# Designing a minibinder for a DUF4258 protein

How does a small helical protein grip a surface crowded with arginines? Each arginine ends in a flat, positively charged group that is comfortable in water, but its stalk is hydrocarbon. A binder has to balance charge pairing, hydrogen bonding and nonpolar contact against the cost of displacing that water. The target posing this problem is a DUF4258 domain-containing protein from Cyanophyceae.

Target sequence: MDFILSKHAADELNKAGRSQIKQEWIHRTLTTPEYLDQDNRTNTIRVWKRIPEFGNRALRVVYNPDTEPITVVTVFFDRGYKR

The starting minibinder, 94 residues long: SKKKLKALKALLEKKFKDKVSKKVLNKMLKALEKEFKKGNAKIIKNAILDVLEEEGVPLTMSIIEVLAQVFSVIDNKEEASDEQLIEDVQDLMQ

The predicted pose of the binder on its target:
């Protein structure tokens, strides 16, 4: 699944401590998510996947599905994912 | 807890101060305060979105980006410890 990062998401990934999130993990989470949730009020889709190579922590990716390619608006490790 | 609320208010202010008017931001902060003690994450998020809708603020990509960050912390309000939520807020604020 091809994607772009919003300017804000790209800026966040360049922060100290955030550069550890690899684009491969974003792609993996977008293509084979463990859990998916839709937010109709913001027109976004949220996907989660645990990343084995990073302590099995859950990566959360939020994207706008109505652009081509899709636009990722937020990426971060979500401590509240318990599935 | 009062610590979680204070941290969430700081995050909301930081992320939205350049996105909405001061009046709208104050209404969003009041909505958060009002619903925080009695509401679950969904109720709190809807209260914030209701302010944006009432004030006619369009959900541009710029607004949605910062909403997603704030809402990610609100989603963990009950499961996170105070210290964990504060750390997540600090991380998002830089």

All structures and effects on binding described here come from computation, with no laboratory measurement behind them.

At the start, binder helix 3 faces the target loop carrying Arg41. Helix 4 crosses the target's strands, and helix 5 reaches target Arg18 and Arg79. Each mutant is built on and compared with the current lead, initially the starting design. Residues belong to the binder unless marked as the target's.

## Asp50Leu + Leu59Ile

Problem: Asp50, in helix 3, forms a salt bridge with target Arg41, while loop residue Leu59 grazes target Arg41 and Thr42. What happens when they become leucine and isoleucine?

Solution: Predicted affinity is far lower, and the starting design remains the lead. The mutant cannot be placed reliably on the target, so its contacts are unknown. Losing the salt bridge is a plausible cause, although this pair cannot apportion the blame.

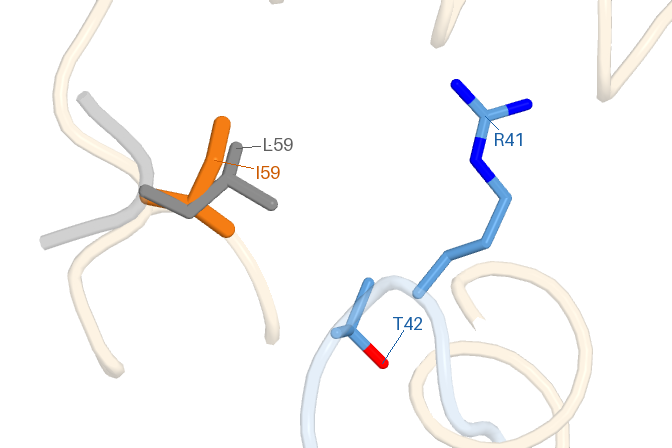
Leu59Ile beside target Arg41 and Thr42, with the mutant laid onto the lead's pose; the old side chain is gray, the new one orange and target residues blue. In every panel, a dashed line is a polar contact in that particular model; the description keeps to bonds found in a majority of the models.

## Gln94Asp

Problem: Gln94, the binder's last residue, lightly touches target Glu12 and Lys15. Does an acid here change anything?

Solution: Predicted affinity is about the same, and the mutation is not kept. Asp94 makes a backbone hydrogen bond with target Lys15, perhaps worth little at a mobile chain end.

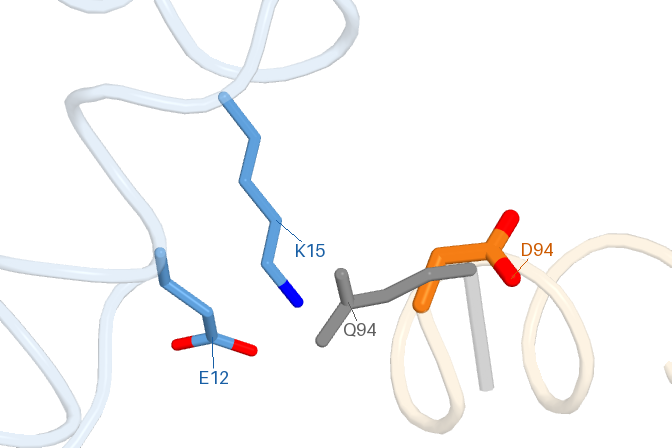
Gln94Asp with target Glu12 and Lys15.

## Glu79Arg

Problem: Glu79, at the end of helix 4, skims target Gly80 and Lys82. What does reversing its charge do?

Solution: The reversal is predicted to be harmless but brings no gain, so Glu79 stays. Arginine only brushes target Gly80, suggesting that this position is too peripheral for charge to matter much.

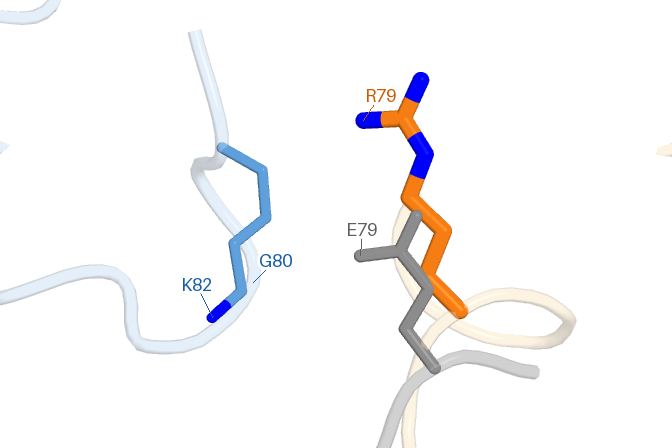
Glu79Arg with target Gly80 and Lys82.

## Asp50Met

Problem: Asp50 pairs with the charge of target Arg41. How does flexible, uncharged methionine fare in its place?

Solution: This mutant is expected to be a far weaker binder and is set aside. No dependable model of the complex emerges. With only one residue changed, the result suggests that hydrocarbon cannot replace the carboxylate facing this arginine, which could also explain the earlier double mutant.

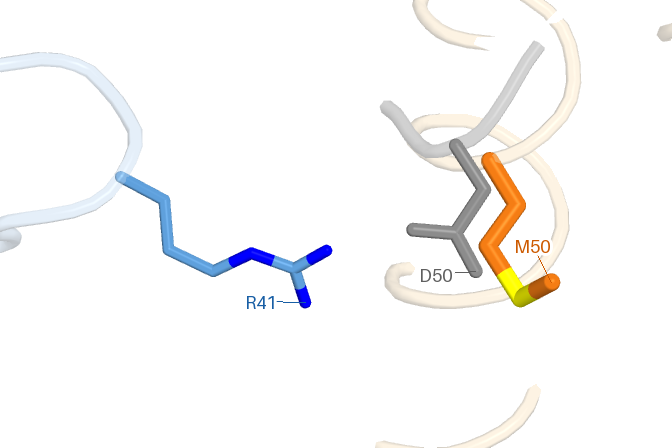
Asp50Met with target Arg41.

## Gln69Leu

Problem: Gln69, in helix 4, has marginal contact with target His8, Glu12 and Thr74. What follows from making it nonpolar?

Solution: Predicted affinity hardly moves, and the lead is unchanged. Leu69 rests against target His8 and Thr74; elsewhere, Asn76 meets target Gly80 and Asp91 forms a salt bridge with target Arg79. The added contacts do not explain the flat result.

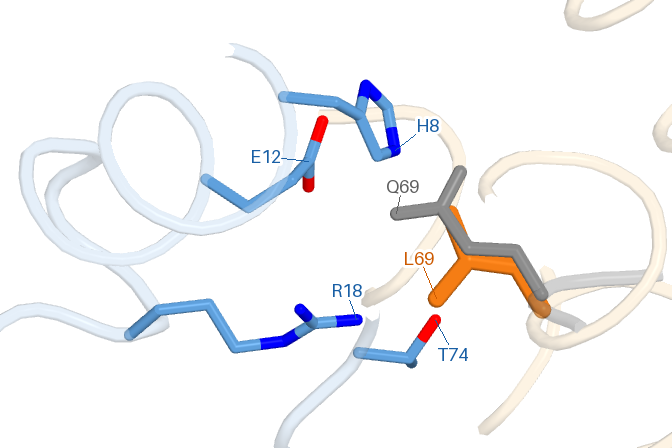
Gln69Leu among target His8, Glu12, Arg18 and Thr74.

## Leu92Phe

Problem: Leu92, in helix 5, lies against target Arg18. How does an aromatic ring compare?

Solution: Predicted affinity is higher, and this mutant becomes the current lead. Phe92 keeps the contact with target Arg18 and also reaches target Phe76. Ser72 gains a hydrogen bond to target Arg60 and Glu87 settles against target Arg79, while Ile64 leaves target Thr42. The broad ring probably fills the space between an arginine and a phenylalanine better than leucine does.

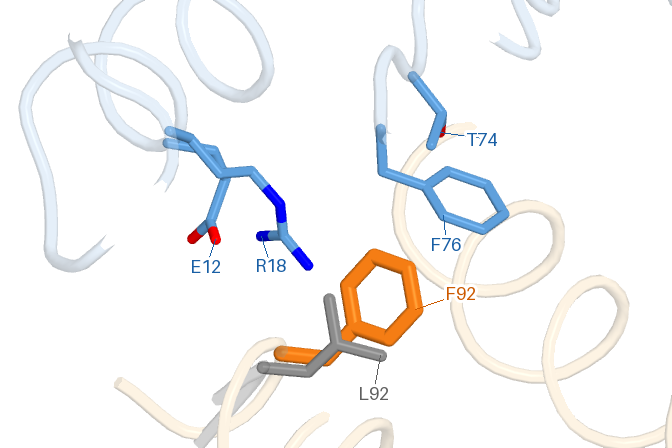
Leu92Phe among target Glu12, Arg18, Thr74 and Phe76.

## Asp75Glu

Problem: Asp75, in helix 4, forms salt bridges with Arg46 and Arg60 on the target's strands. Does the acid's length matter?

Solution: Lengthening it is predicted to be harmless, and the lead keeps Asp75. Glu75 preserves the salt bridges while other contacts along the interface come and go. The flexible arginines apparently accommodate either reach.

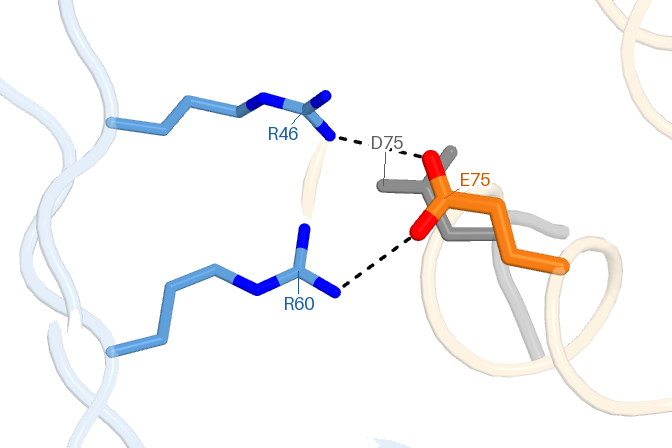
Asp75Glu with target Arg46 and Arg60.

## Asn76Leu

Problem: Asn76, in helix 4, hydrogen-bonds to target Asp78. What is the effect of leucine, similar in size but nonpolar?

Solution: The mutant is expected to be a weaker binder and is dropped. Leu76 only skirts target Phe76, Asp78 and Gly80. Ser72 loses its bond to target Arg60, and Glu87 its hold on target Arg79. The amide's hydrogen bond probably helps position this target loop.

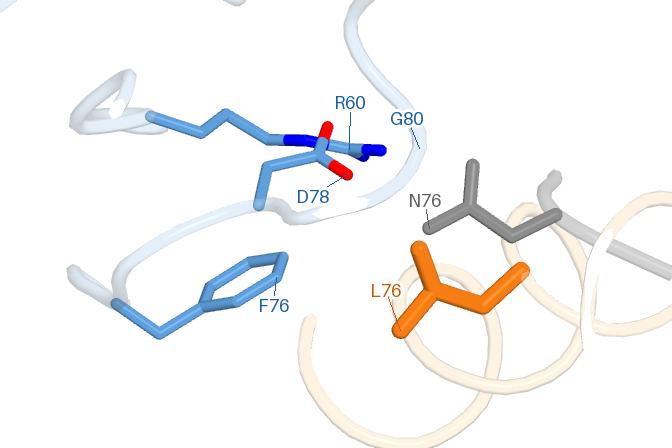
Asn76Leu among target Arg60, Phe76, Asp78 and Gly80.

## Asp91Pro

Problem: Asp91, in helix 5, makes only glancing contact with target Arg18 and Arg79. What does proline do here?

Solution: Proline is predicted to be harmful, so Asp91 stays. Pro91 grazes target Glu12 and Arg18, while the Ser72 bond to target Arg60 and the packing of Glu87 against target Arg79 disappear. Lacking a backbone amide hydrogen, proline may distort the helix just before Phe92.

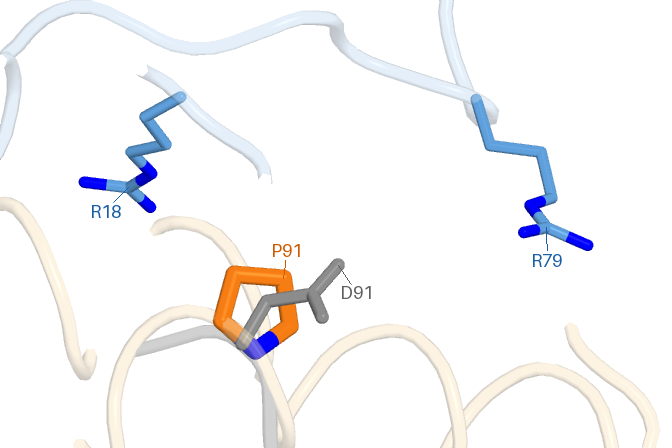
Asp91Pro with target Arg18 and Arg79.

## Phe92Asn

Problem: Phe92 sits against target Arg18 and Phe76. How does a small polar amide perform there?

Solution: Predicted affinity is lower, and phenylalanine is retained. Asn92 scarcely reaches target Arg18. Lys15 loses its salt bridge to target Glu12, and the same Ser72 and Glu87 contacts vanish again. Together with the leucine comparison, this points to a preference for a large, flat, nonpolar surface.

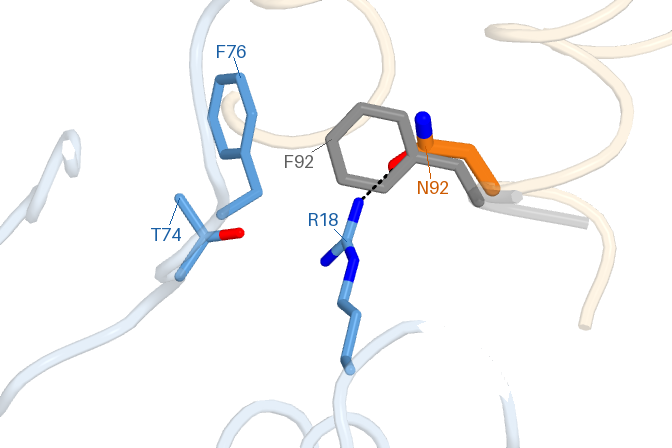
Phe92Asn with target Arg18, Thr74 and Phe76.

## Ala80Leu

Problem: Ala80, in the loop between helices 4 and 5, has no persistent contact with the target. What comes of enlarging it to leucine?

Solution: The mutant is expected to be a far stronger binder and becomes the current lead, with Phe92 carried along. Leu80 lies against target Arg79, which Glu87 no longer presses on, and Leu49 gains contact with target Thr42. Leucine likely covers a nonpolar part of the arginine that alanine cannot reach.

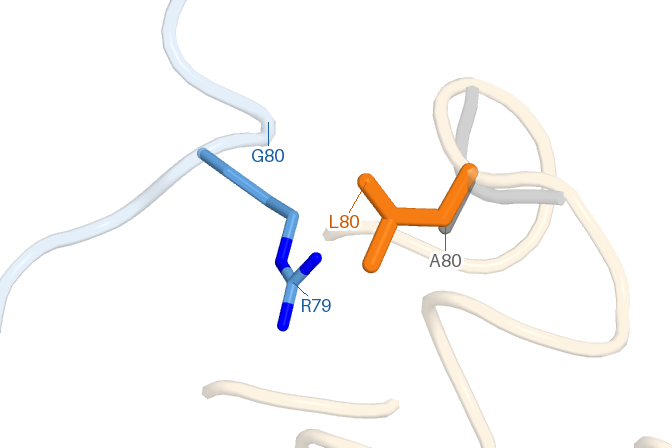
Ala80Leu with target Arg79 and Gly80.

## Asn76Ser + Glu79Pro

Problem: In helix 4, Asn76 bonds to target Asp78, and Glu79 skims target Gly80 and Lys82. How do serine and proline fare together?

Solution: The pair is predicted to be very harmful and is not kept. Ser76 loses the hydrogen bond and merely brushes target Arg60 and Gly80, Pro79 makes no lasting contact, and Leu49 leaves target Thr42. Serine may be too short, and proline may bend the backbone beside Leu80, but their effects cannot be separated.

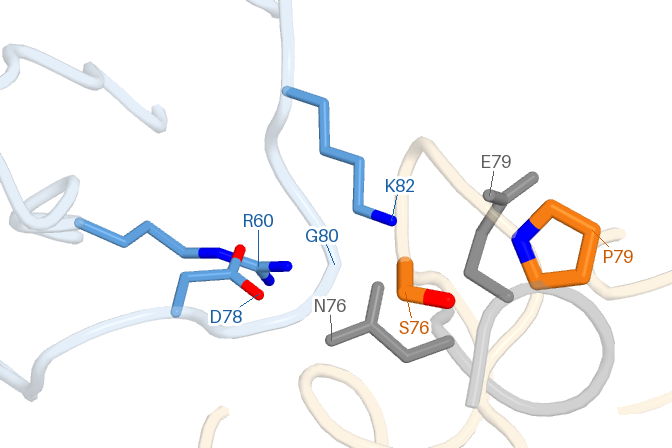
Asn76Ser + Glu79Pro with target Arg60, Asp78, Gly80 and Lys82.

## Gln84Glu

Problem: Gln84, in helix 5, rests against target Arg79. What does a negative charge of nearly the same shape do?

Solution: Predicted affinity is essentially unchanged, so Gln84 remains. Glu84 touches the same arginine without forming a salt bridge. Placing opposite charges near each other is apparently not enough.

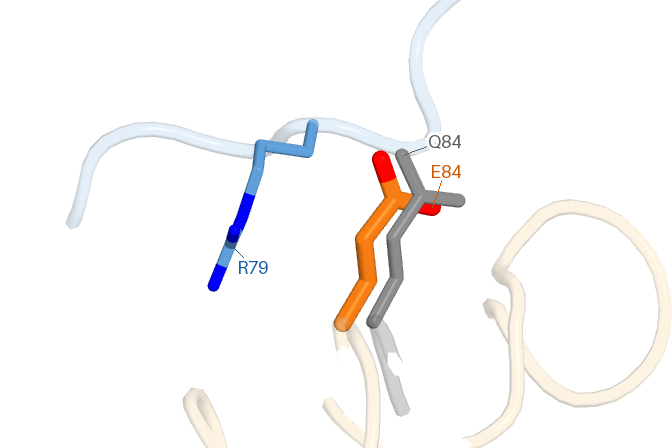
Gln84Glu with target Arg79.

## Leu49Trp

Problem: Leu49, in helix 3, nestles against target Arg41 and Thr42. What happens with the much larger tryptophan?

Solution: Predicted affinity is far lower, and leucine stays. Trp49 touches the same residues, but Asn46 loses its backbone hydrogen bond with target Arg41 and Met61 parts from target Thr71. The bulky ring may prop the surfaces apart.

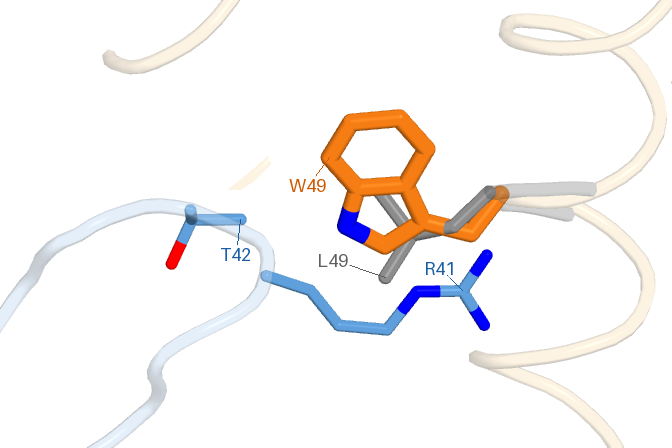
Leu49Trp with target Arg41 and Thr42.

## Asn46Trp + Glu65Ile

Problem: Asn46, in helix 3, hydrogen-bonds to target Arg41. Glu65, in helix 4, contacts target Ser6, His8 and Val73 in the starting design, with a hydrogen bond to the serine. What if both become hydrophobic?

Solution: A far weaker binder is expected, and the lead stands. The modelled placement is too uncertain to assign contacts. Lost hydrogen bonds or awkward bulk could be responsible, at either position or both.

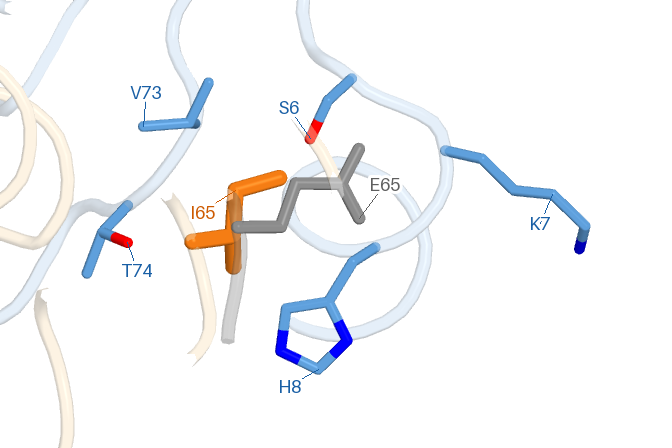
Glu65Ile, with the mutant laid onto the lead's pose, among target Ser6, Lys7, His8, Val73 and Thr74.

## Asp75His

Problem: Asp75 pairs with target Arg46 and Arg60. How does histidine, polar but mostly neutral, compare?

Solution: The mutation is predicted to be harmful and is left out. His75 leans on target Arg60, but the salt bridges are gone. Since glutamate is tolerated here, negative charge seems to matter more than exact shape.

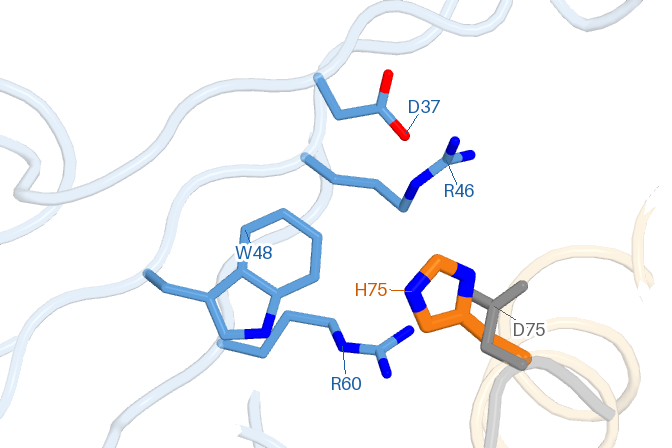
Asp75His among target Asp37, Arg46, Trp48 and Arg60.

## Asn46Asp + Gln69Asp

Problem: In the current lead, Asn46 hydrogen-bonds to target Arg41, while Gln69 touches and hydrogen-bonds to target His8. What results when both amides become aspartate?

Solution: The pair is predicted to be helpful, and this mutant takes the lead. Asp46 keeps the backbone hydrogen bond with target Arg41 and forms a salt bridge to it. Asp69 holds on to target His8 and adds a hydrogen bond to target Thr74, despite lying near the like charge of target Glu12. Ser72 loses its bond to target Arg60. The new polar contacts plausibly outweigh these costs, though neither mutation can be credited alone.

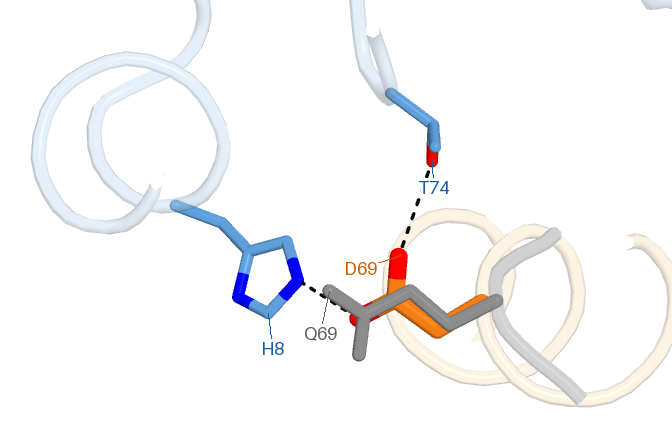
Gln69Asp with target His8 and Thr74.

## Asn46Asp + Gln69Asp + Ala80Leu + Leu92Phe

This lead is the best design overall. Its predicted affinity is far higher than that of the starting design, and its interface is modelled with confidence.

Final sequence: SKKKLKALKALLEKKFKDKVSKKVLNKMLKALEKEFKKGNAKIIKDAILDVLEEEGVPLTMSIIEVLADVFSVIDNKEELSDEQLIEDVQDFMQ

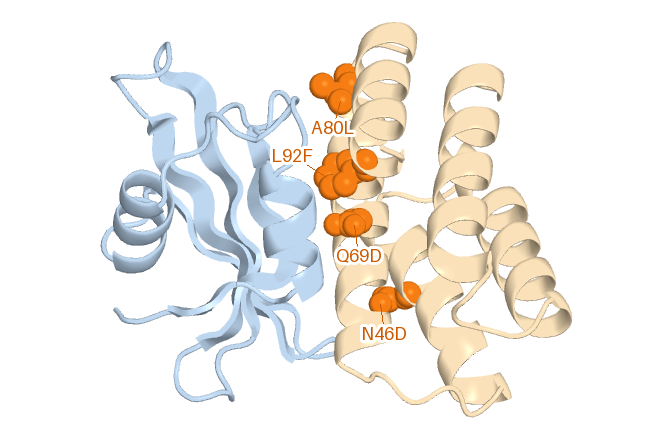
The whole final complex, with the target pale blue, the binder pale orange and side chains that differ from the start as orange spheres.

## What this target wants from a binder

The predictions favor acids placed where they can pair directly with arginines. Asp46, Asp50 and Glu53 gather around target Arg41, with the clearest evidence for Asp50. Position 75 accepts aspartate or glutamate facing target Arg46 and Arg60. Glu87 and Asp88 pair with target Arg79 in the final model, though neither is tested by mutation.

They also favor nonpolar cover of suitable size: leucine at 80 against target Arg79, phenylalanine at 92 against target Arg18 and Phe76, and leucine over tryptophan at 49. Among the hydrogen-bonding positions, asparagine is preferred at 76, facing target Asp78, while aspartate at 69 is supported only in company with Asp46.

The changes to avoid, according to the predictions, are removing the charge at 50 or 75, overfilling 49, making 92 small and polar, and putting proline at 91. The pairs Asn76Ser + Glu79Pro and Asn46Trp + Glu65Ile are also strongly disfavored. Charge changes at 79, 84 and 94, which create no salt bridge, leave predicted affinity about where it is.